A binder for this site on the DUF5659 domain-containing protein from Clostridium faces a mixed chemical problem. Charged and nonpolar side chains lie side by side on a helical surface, next to strands and largely polar loops. Burying the greasy parts means taking water away from their polar neighbours, which then need new partners.

The binder was a nanobody, and each mutant was made from, and compared with, the best design so far, the current lead. All structures and outcomes described here were computed, and none was measured in an experiment.

Target sequence: MKNTSKYYIIKNKDIATTIEVLTGQHPFMYPNKFEEGSFVYSFVNDEKFREIYDLVMDLLHKNANKK

Starting nanobody: QVQLVESGGGLVQAGGSLRLSCAASGRSISKYVMGWYRQAPGKQRELVAAISSGGRTLYGDFVKGRFTISRGNAKNTVYLQMNSLSVEDTAVYYCAAGRDDSGLGYLRPETFMIYWGQGTQVTVSS

Folding the sequences together gives this model.
Amino acid sequence: MKNTSKYYIIKNKDIATTIEVLTGQHPFMYPNKFEEGSFVYSFVNDEKFREIYDLVMDLLHKNANKK
Amino acid sequence: QVQLVESGGGLVQAGGSLRLSCAASGRSISKYVMGWYRQAPGKQRELVAAISSGGRTLYGDFVKGRFTISRGNAKNTVYLQMNSLSVEDTAVYYCAAGRDDSGLGYLRPETFMIYWGQGTQVTVSS
């Protein structure tokens, strides 16, 4: 019925920690089915999460391009 | 925030073609990975096609060369050209956007896309 995902999964631990601090969400951690021995981090995909995640990713992209 | 609005769905005869469009607003799609997913009644949502910001593409195995995803960054729009349609292609088709730093293969599950459209119905009659 819903046309949006209730959860969004972040693979990178450092990004997930940053998002946790900035949103106040405590993500659920699951084994990464694509890479044995690592984890993924599940967040509630609400409006606050989306705004913060986009800003963080924009900042990371901007900083990567400066080098 | 990004809003996605699909169009171009409808009723089509088997063997026919449709072109779906996904108009984005709020932010430029140039730095997003974009994708099309579909969901038939009683089935799980599945990846149809994805295109990275750099233009790399990935298709679901069932596509078998029949569909082509493209992006028009200047028009802030993503397209899905669907040819040789069959009854099995009947579904609601959804446009989605994500920040793909993990590789296109991570997009097969829907939980790696952050923004979603409302969907457009495609119905293929025999």

Residues are numbered sequentially along each chain, without an antibody numbering scheme. The starting nanobody could not be placed on the target with confidence.

## Mutant 1: positions 101, 102 and 111

The CDR3 swaps D101L, S102V and T111L lowered predicted affinity. All three traded a polar side chain for an aliphatic one, but the added hydrophobicity brought no reliable binding mode, so there were no contacts to explain the decline.

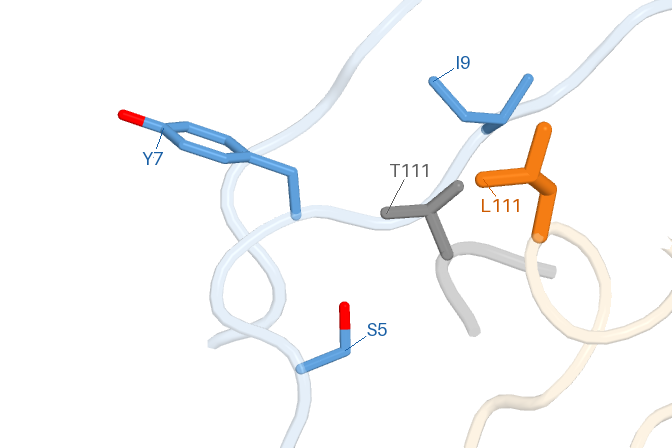
T111L near target S5, Y7 and I9, with the old side chain gray, the new one orange and target residues blue. Each close-up shows one of several predicted models, with close polar atoms joined by dashes; the text counts only contacts that most of the models share.

## Mutant 2: positions 32, 106 and 114

Y32I in CDR1, with Y106R and I114L in CDR3, was disfavored by the calculation. The binder gave up two aromatic rings and gained a positive charge. Its placement remained uncertain, no single swap could be blamed, and the start stayed the current lead.

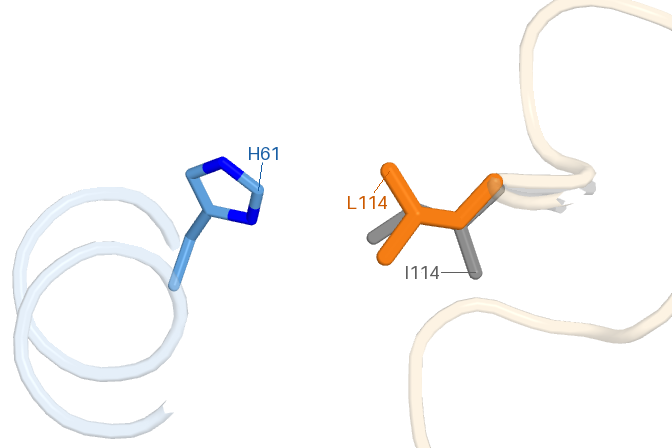
I114L with target H61, the old binder laid onto the new pose.

## Mutant 3: positions 105, 111 and 112

With G105N, T111G and F112Y in CDR3, predicted affinity rose. A well-defined complex appeared, in which binder G111 made a backbone-to-backbone hydrogen bond with target I9, on a strand. Binder Y112 rested against target I9 and K11, while binder N105 grazed target F34. Glycine may have let the loop approach the strand more closely, although the swaps came together and shared the credit. All three were carried forward.

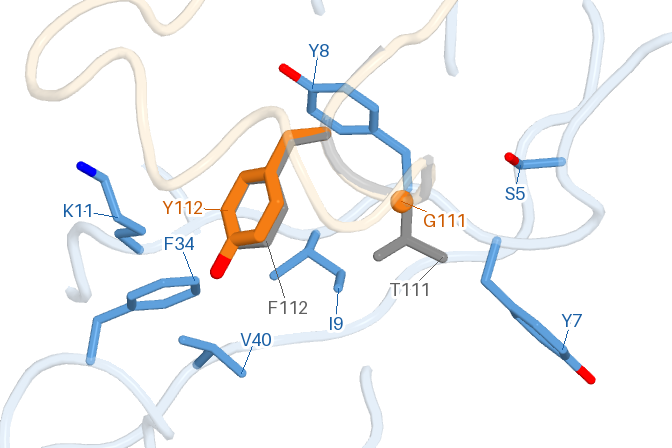
T111G and F112Y among target S5, Y7, Y8, I9, K11, F34 and V40.

## Mutant 4: position 114

I114L alone gave a much higher predicted affinity and joined the current lead. Either isomer nestled among target Y8, F49, R50 and Y53, with a backbone hydrogen bond to target N45. The visible gain was nearby, where binder framework residue W116 now hydrogen-bonded to target S5. Leucine branches farther from the backbone than isoleucine and perhaps seated this segment better, though the contacts hardly explained so large an effect.

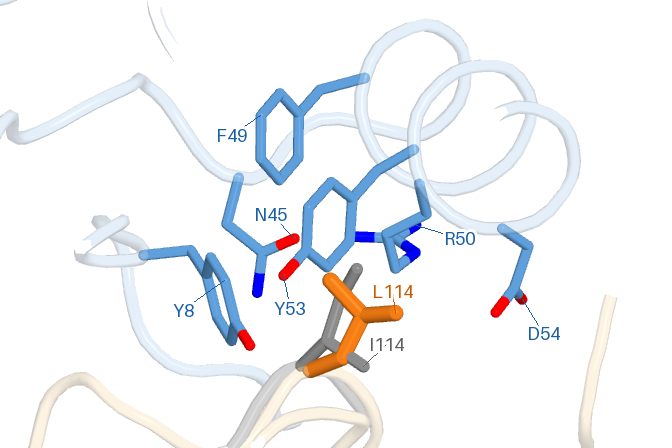
I114L with target Y8, N45, F49, R50, Y53 and D54.

## Mutant 5: position 105

N105G, a return to the starting residue, was predicted to be harmful. Asparagine and glycine each only brushed target F34, but the bond from binder W116 to target S5 disappeared. The local contact offered no explanation, and extra flexibility in CDR3 is one possibility. Asparagine stayed.

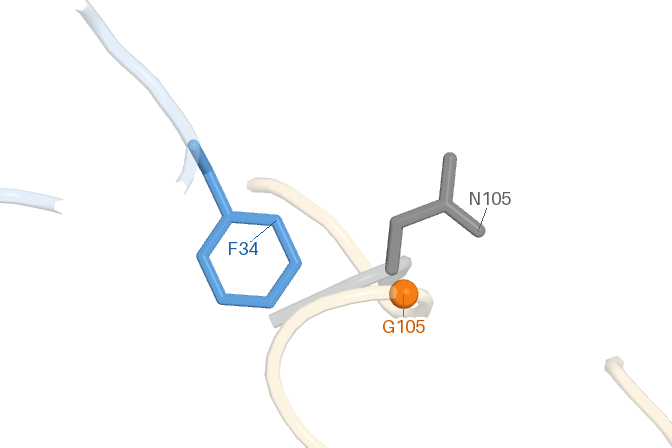
N105G beside target F34.

## Mutant 6: position 115

Predicted affinity fell sharply with Y115W in CDR3. The tyrosine had lain against R50 and D54 on the target helix and hydrogen-bonded to that aspartate. Tryptophan kept the packing without the bond. Binder Y32 gained packing against target D54, but binder D100 lost its salt bridge to target K11, binder S102 its hydrogen bond to the same lysine, and binder P109 its contact with target F34. The larger ring probably disturbed much of the loop.

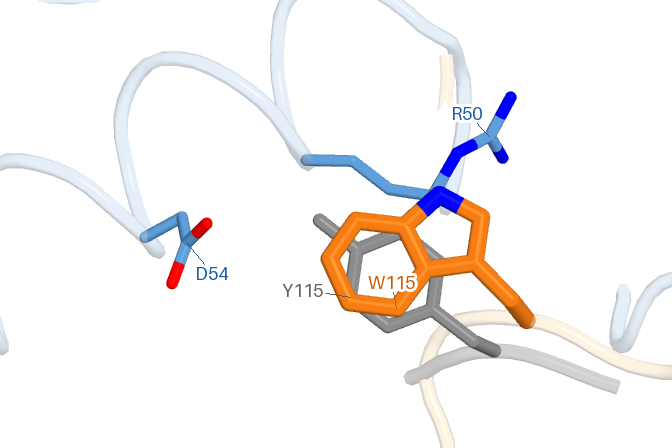
Y115W against target R50 and D54.

## Mutant 7: position 99

The calculation disfavored R99H in CDR3. Arginine had done two jobs, lying along target Y53 and M57 while forming salt bridges with target D54 and D58. Histidine, shorter and mostly neutral, kept the packing and hydrogen-bonded to target D54, but the charge pairing was gone, a likely cause of the decline. Binder D100, S102 and Y112 also let go of target K11, and a new hydrogen bond from binder D101 to target Y53 did not compensate.

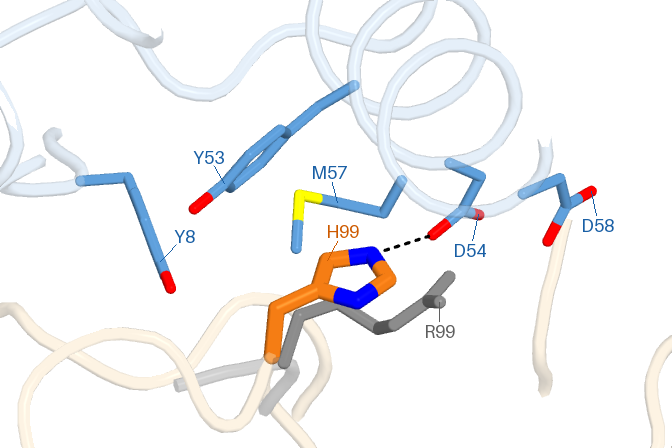
R99H with target Y8, Y53, D54, M57 and D58.

## Mutant 8: positions 27, 99 and 115

R27K in CDR1, combined with R99V and Y115D, was predicted to be very harmful. In the current lead all three positions touched target D54, and the arginines paired with target D58. The mutant had no dependable placement. Removing a positive charge and adding a carboxylate beside this acidic patch plausibly spoiled the electrostatic match, though the individual effects could not be separated.

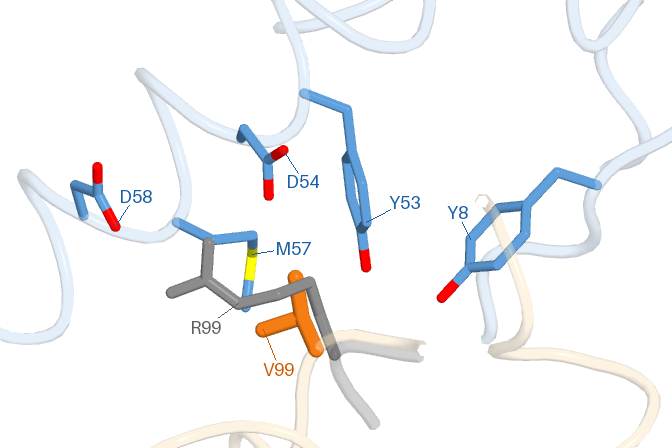
R99V with target Y8, Y53, D54, M57 and D58, the mutant laid onto the earlier design's pose.

## Mutant 9: positions 32, 111 and 114

Predicted affinity was far lower with Y32S, G111H and L114A. The model no longer settled on a complex, and each swap was a reasonable suspect. Serine may have been too short to replace the tyrosine's hydrogen bond to target D54, histidine added bulk where the backbone had met target I9, and alanine offered little to fill leucine's aromatic pocket.

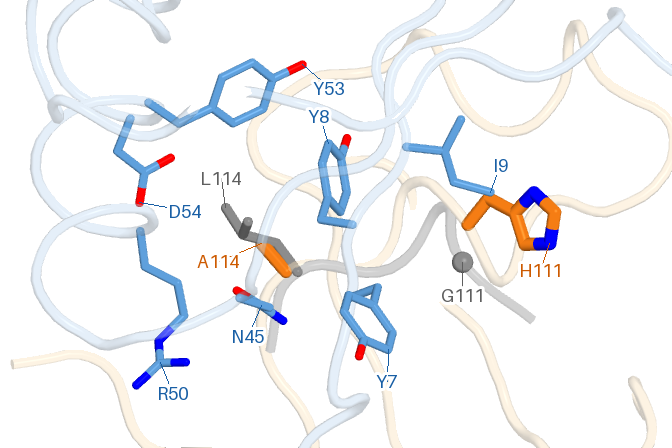
L114A and G111H with target Y7, Y8, I9, N45, R50, Y53 and D54, the mutant superimposed on the earlier design's pose.

## Mutant 10: positions 99, 105 and 113

The CDR3 combination R99H, N105Y and M113W was strongly disfavored by the calculation. Histidine again replaced the salt bridges with a hydrogen bond to target D54. Binder Y105 leaned on target F34, while W113, like the methionine before it, only skimmed target S5, Y8 and N45. Binder D100 and S102 released target K11, and binder P109 left target F34. The result was worse than with R99H alone, suggesting a further cost from one or both large rings.

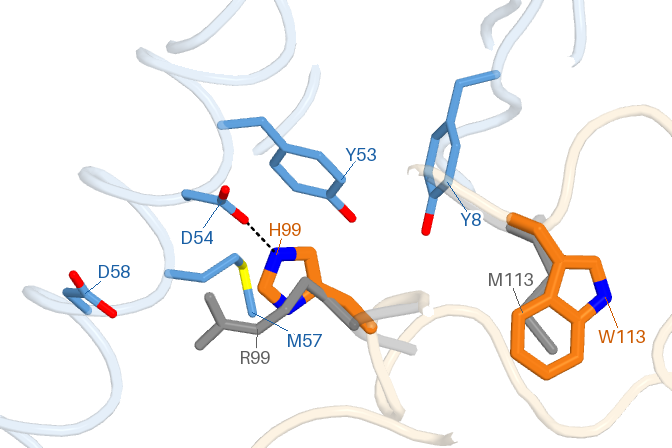
R99H and M113W, shown with target Y8, Y53, D54, M57 and D58.

## Mutant 11: position 32

The single CDR1 swap Y32T caused a large fall in predicted affinity. Tyrosine had hydrogen-bonded to target D54, and with threonine the whole binding mode became uncertain. Threonine also carries a hydroxyl, so the position seemed to need the reach or bulk of the ring.

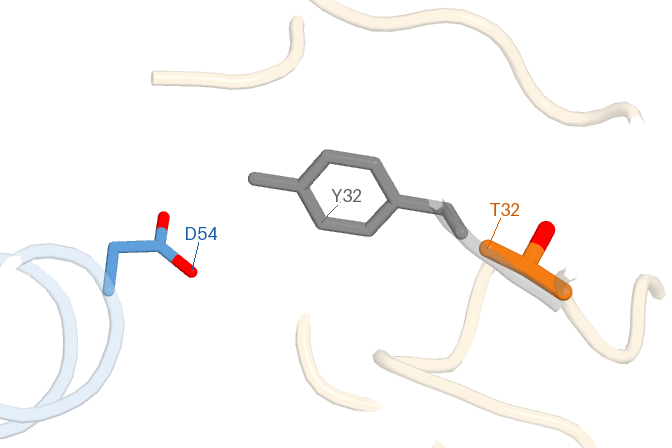
Y32T near target D54.

## Mutant 12: positions 27, 106 and 112

R27S, Y106E and Y112D together left predicted affinity much lower. Serine made no lasting contact where arginine had paired with target D58. Binder E106 formed a salt bridge with target K11 but gave up the tyrosine's packing against target K11 and F34 and its hydrogen bond to target N32. Binder D112 lost the packing against target I9 and K11, merely grazing target Y8, and binder D100 and S102 lost their bonds to the lysine. Extra acids were apparently poor substitutes for rings around it.

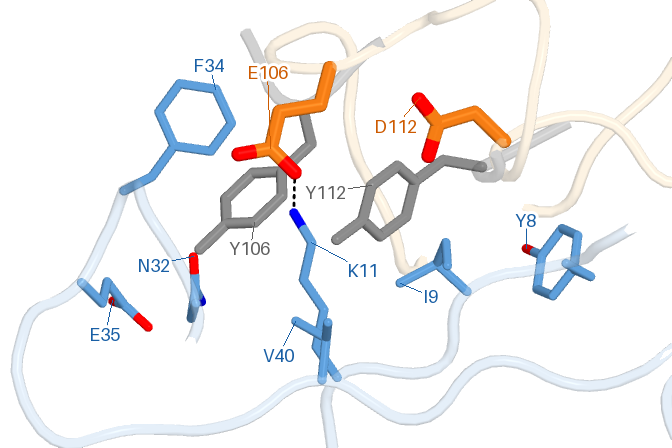
Y106E and Y112D with target Y8, I9, K11, N32, F34, E35 and V40.

## Mutant 13: positions 32, 106 and 112

Y32K, Y106R and Y112A were predicted to be severely harmful as a set. They removed tyrosines that had engaged the target's helix at D54, its strand at I9 and K11, and its loop at N32 and F34. No trustworthy complex remained to show which loss mattered most.

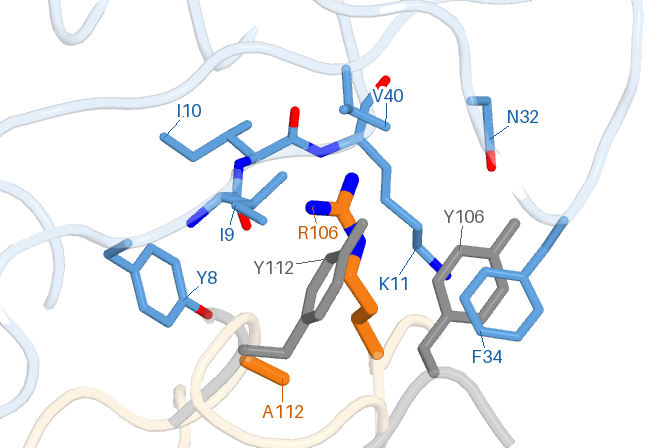
Y106R and Y112A with target Y8, I9, I10, K11, N32, F34 and V40, the mutant overlaid on the earlier design's pose.

## Mutant 14: position 109

P109N in CDR3 was favored by the calculation and entered the current lead. Proline had rested on target F34, whereas asparagine made only a glancing contact with target I9. The gains lay elsewhere: binder N105 now packed against target F34, binder Y106 settled onto target N32, and binder M113 made a backbone hydrogen bond to target S5. Releasing proline's backbone constraint may have let the rest of the loop fit more closely.

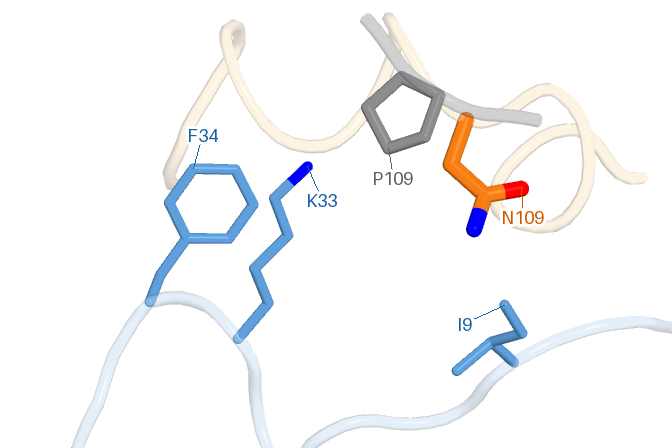
P109N with target I9, K33 and F34.

## Mutant 15: positions 99, 109 and 114

With R99N, N109K and L114Q, predicted affinity fell steeply. Binder N99 hydrogen-bonded to target D54 but could not form salt bridges. Binder Q114 also bonded to that aspartate while losing target F49, as might be expected of an amide in a greasy pocket. Binder K109 lay against target F34. The packing of binder Y106 against target N32 was lost, as were backbone hydrogen bonds from binder M113 and Q118 to target S5 and N3, respectively.

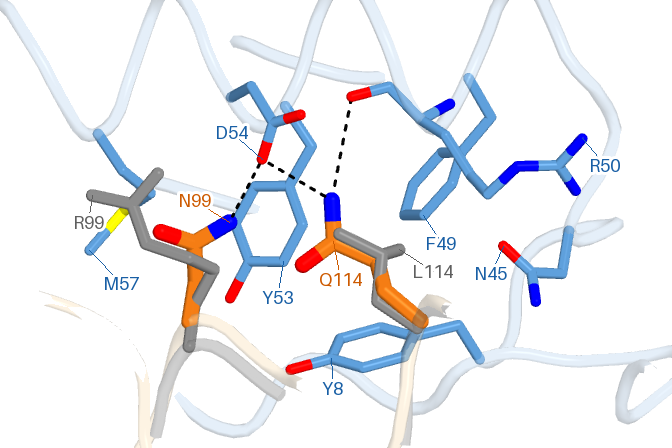
L114Q and R99N with target Y8, N45, F49, R50, Y53, D54 and M57.

## Mutant 16: position 115

Y115V lowered predicted affinity. Valine only brushed target N3, T4 and R50, giving up tyrosine's packing along the helix and its bond to target D54. Binder framework residues R45 and Y94 lost target N3, and binder D100 lost its salt bridge, although binder D101 and S102 found new contacts around target K11. Valine and tryptophan both lacked the bond to the aspartate, which suggested a role for the tyrosine hydroxyl.

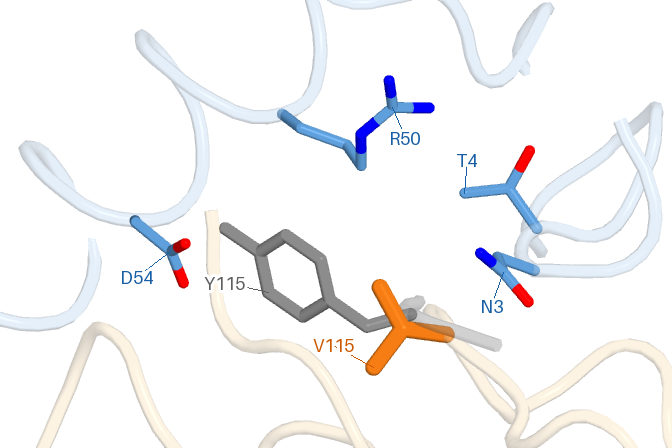
Y115V with target N3, T4, R50 and D54.

## Mutant 17: position 106

The calculation heavily disfavored Y106G. This CDR3 tyrosine had spanned target K11, N32 and F34, and glycine kept no stable contact. Binder D100 and S102 came off target K11, and binder N105 came off target F34, so the ring probably supported its neighbours too. New contacts from binder Q1 to target E47, and from binder D101 to target Y8 and Y53, did not make up the loss.

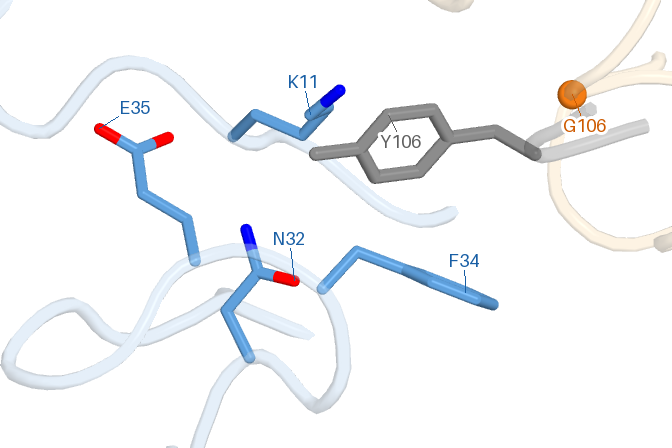
Y106G with target K11, N32, F34 and E35.

## Mutant 18: position 106

Predicted affinity was lower with Y106F. Phenylalanine still lay against target K11 but lost the hydrogen bond to target N32 and the packing against target N32 and F34. Binder N105 and M113 also lost their holds on target F34 and S5, respectively. The penalty was milder than for glycine, implying that the ring supplied part of the benefit and the hydroxyl helped to position it.

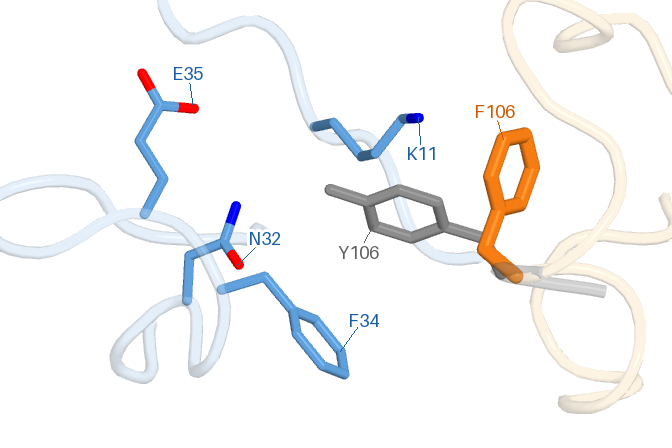
Y106F with target K11, N32, F34 and E35.

## What this target wants

The best design overall was mutant 14, carrying G105N, P109N, T111G, F112Y and I114L. Its predicted affinity was far higher than that of the start, and its interface was modelled with confidence.

Final nanobody: QVQLVESGGGLVQAGGSLRLSCAASGRSISKYVMGWYRQAPGKQRELVAAISSGGRTLYGDFVKGRFTISRGNAKNTVYLQMNSLSVEDTAVYYCAAGRDDSGLNYLRNEGYMLYWGQGTQVTVSS

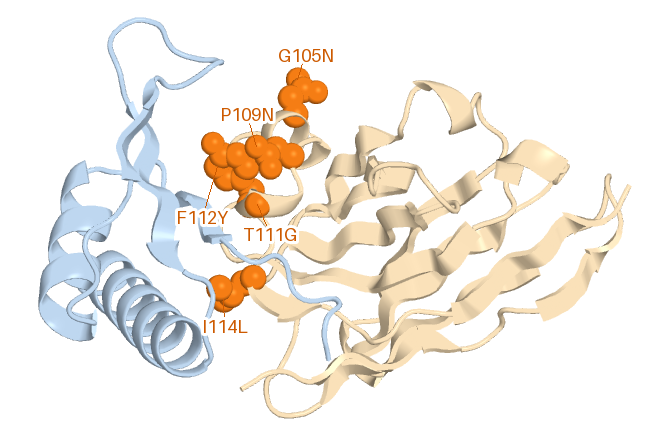
The whole final complex, with the target pale blue, the binder pale orange and side chains that differ from the start as orange spheres.

At the target's acidic D54 and D58, the predictions favor positive charges and long hydrogen-bond donors. Binder R27, K31 and R99 supplied the salt bridges, and binder Y32 and Y115 added hydrogen bonds, with single swaps supporting the choices at 32, 99 and 115. The neighbouring pocket of target Y8, F49, R50 and Y53 was best served, among the residues tried, by leucine at binder position 114.

Around target I9, K11, N32 and F34, the predictions favor tyrosine at binder position 106 and asparagines at 105 and 109, with binder D100 and S102 holding the lysine. Binder G111 and Y112 fitted the strand, although neither was tested alone. Binder M113 and framework residues R45, Y94, W116 and Q118 completed the interface along target N3 to S5.

The predictions argue against shortening or neutralizing binder R99, replacing the interface tyrosines even with other aromatics, and restoring glycine at 105 or proline at 109. On the weaker evidence of combined swaps, they also discourage a small or polar residue at binder position 114, and acids in place of the rings facing target D54 or K11.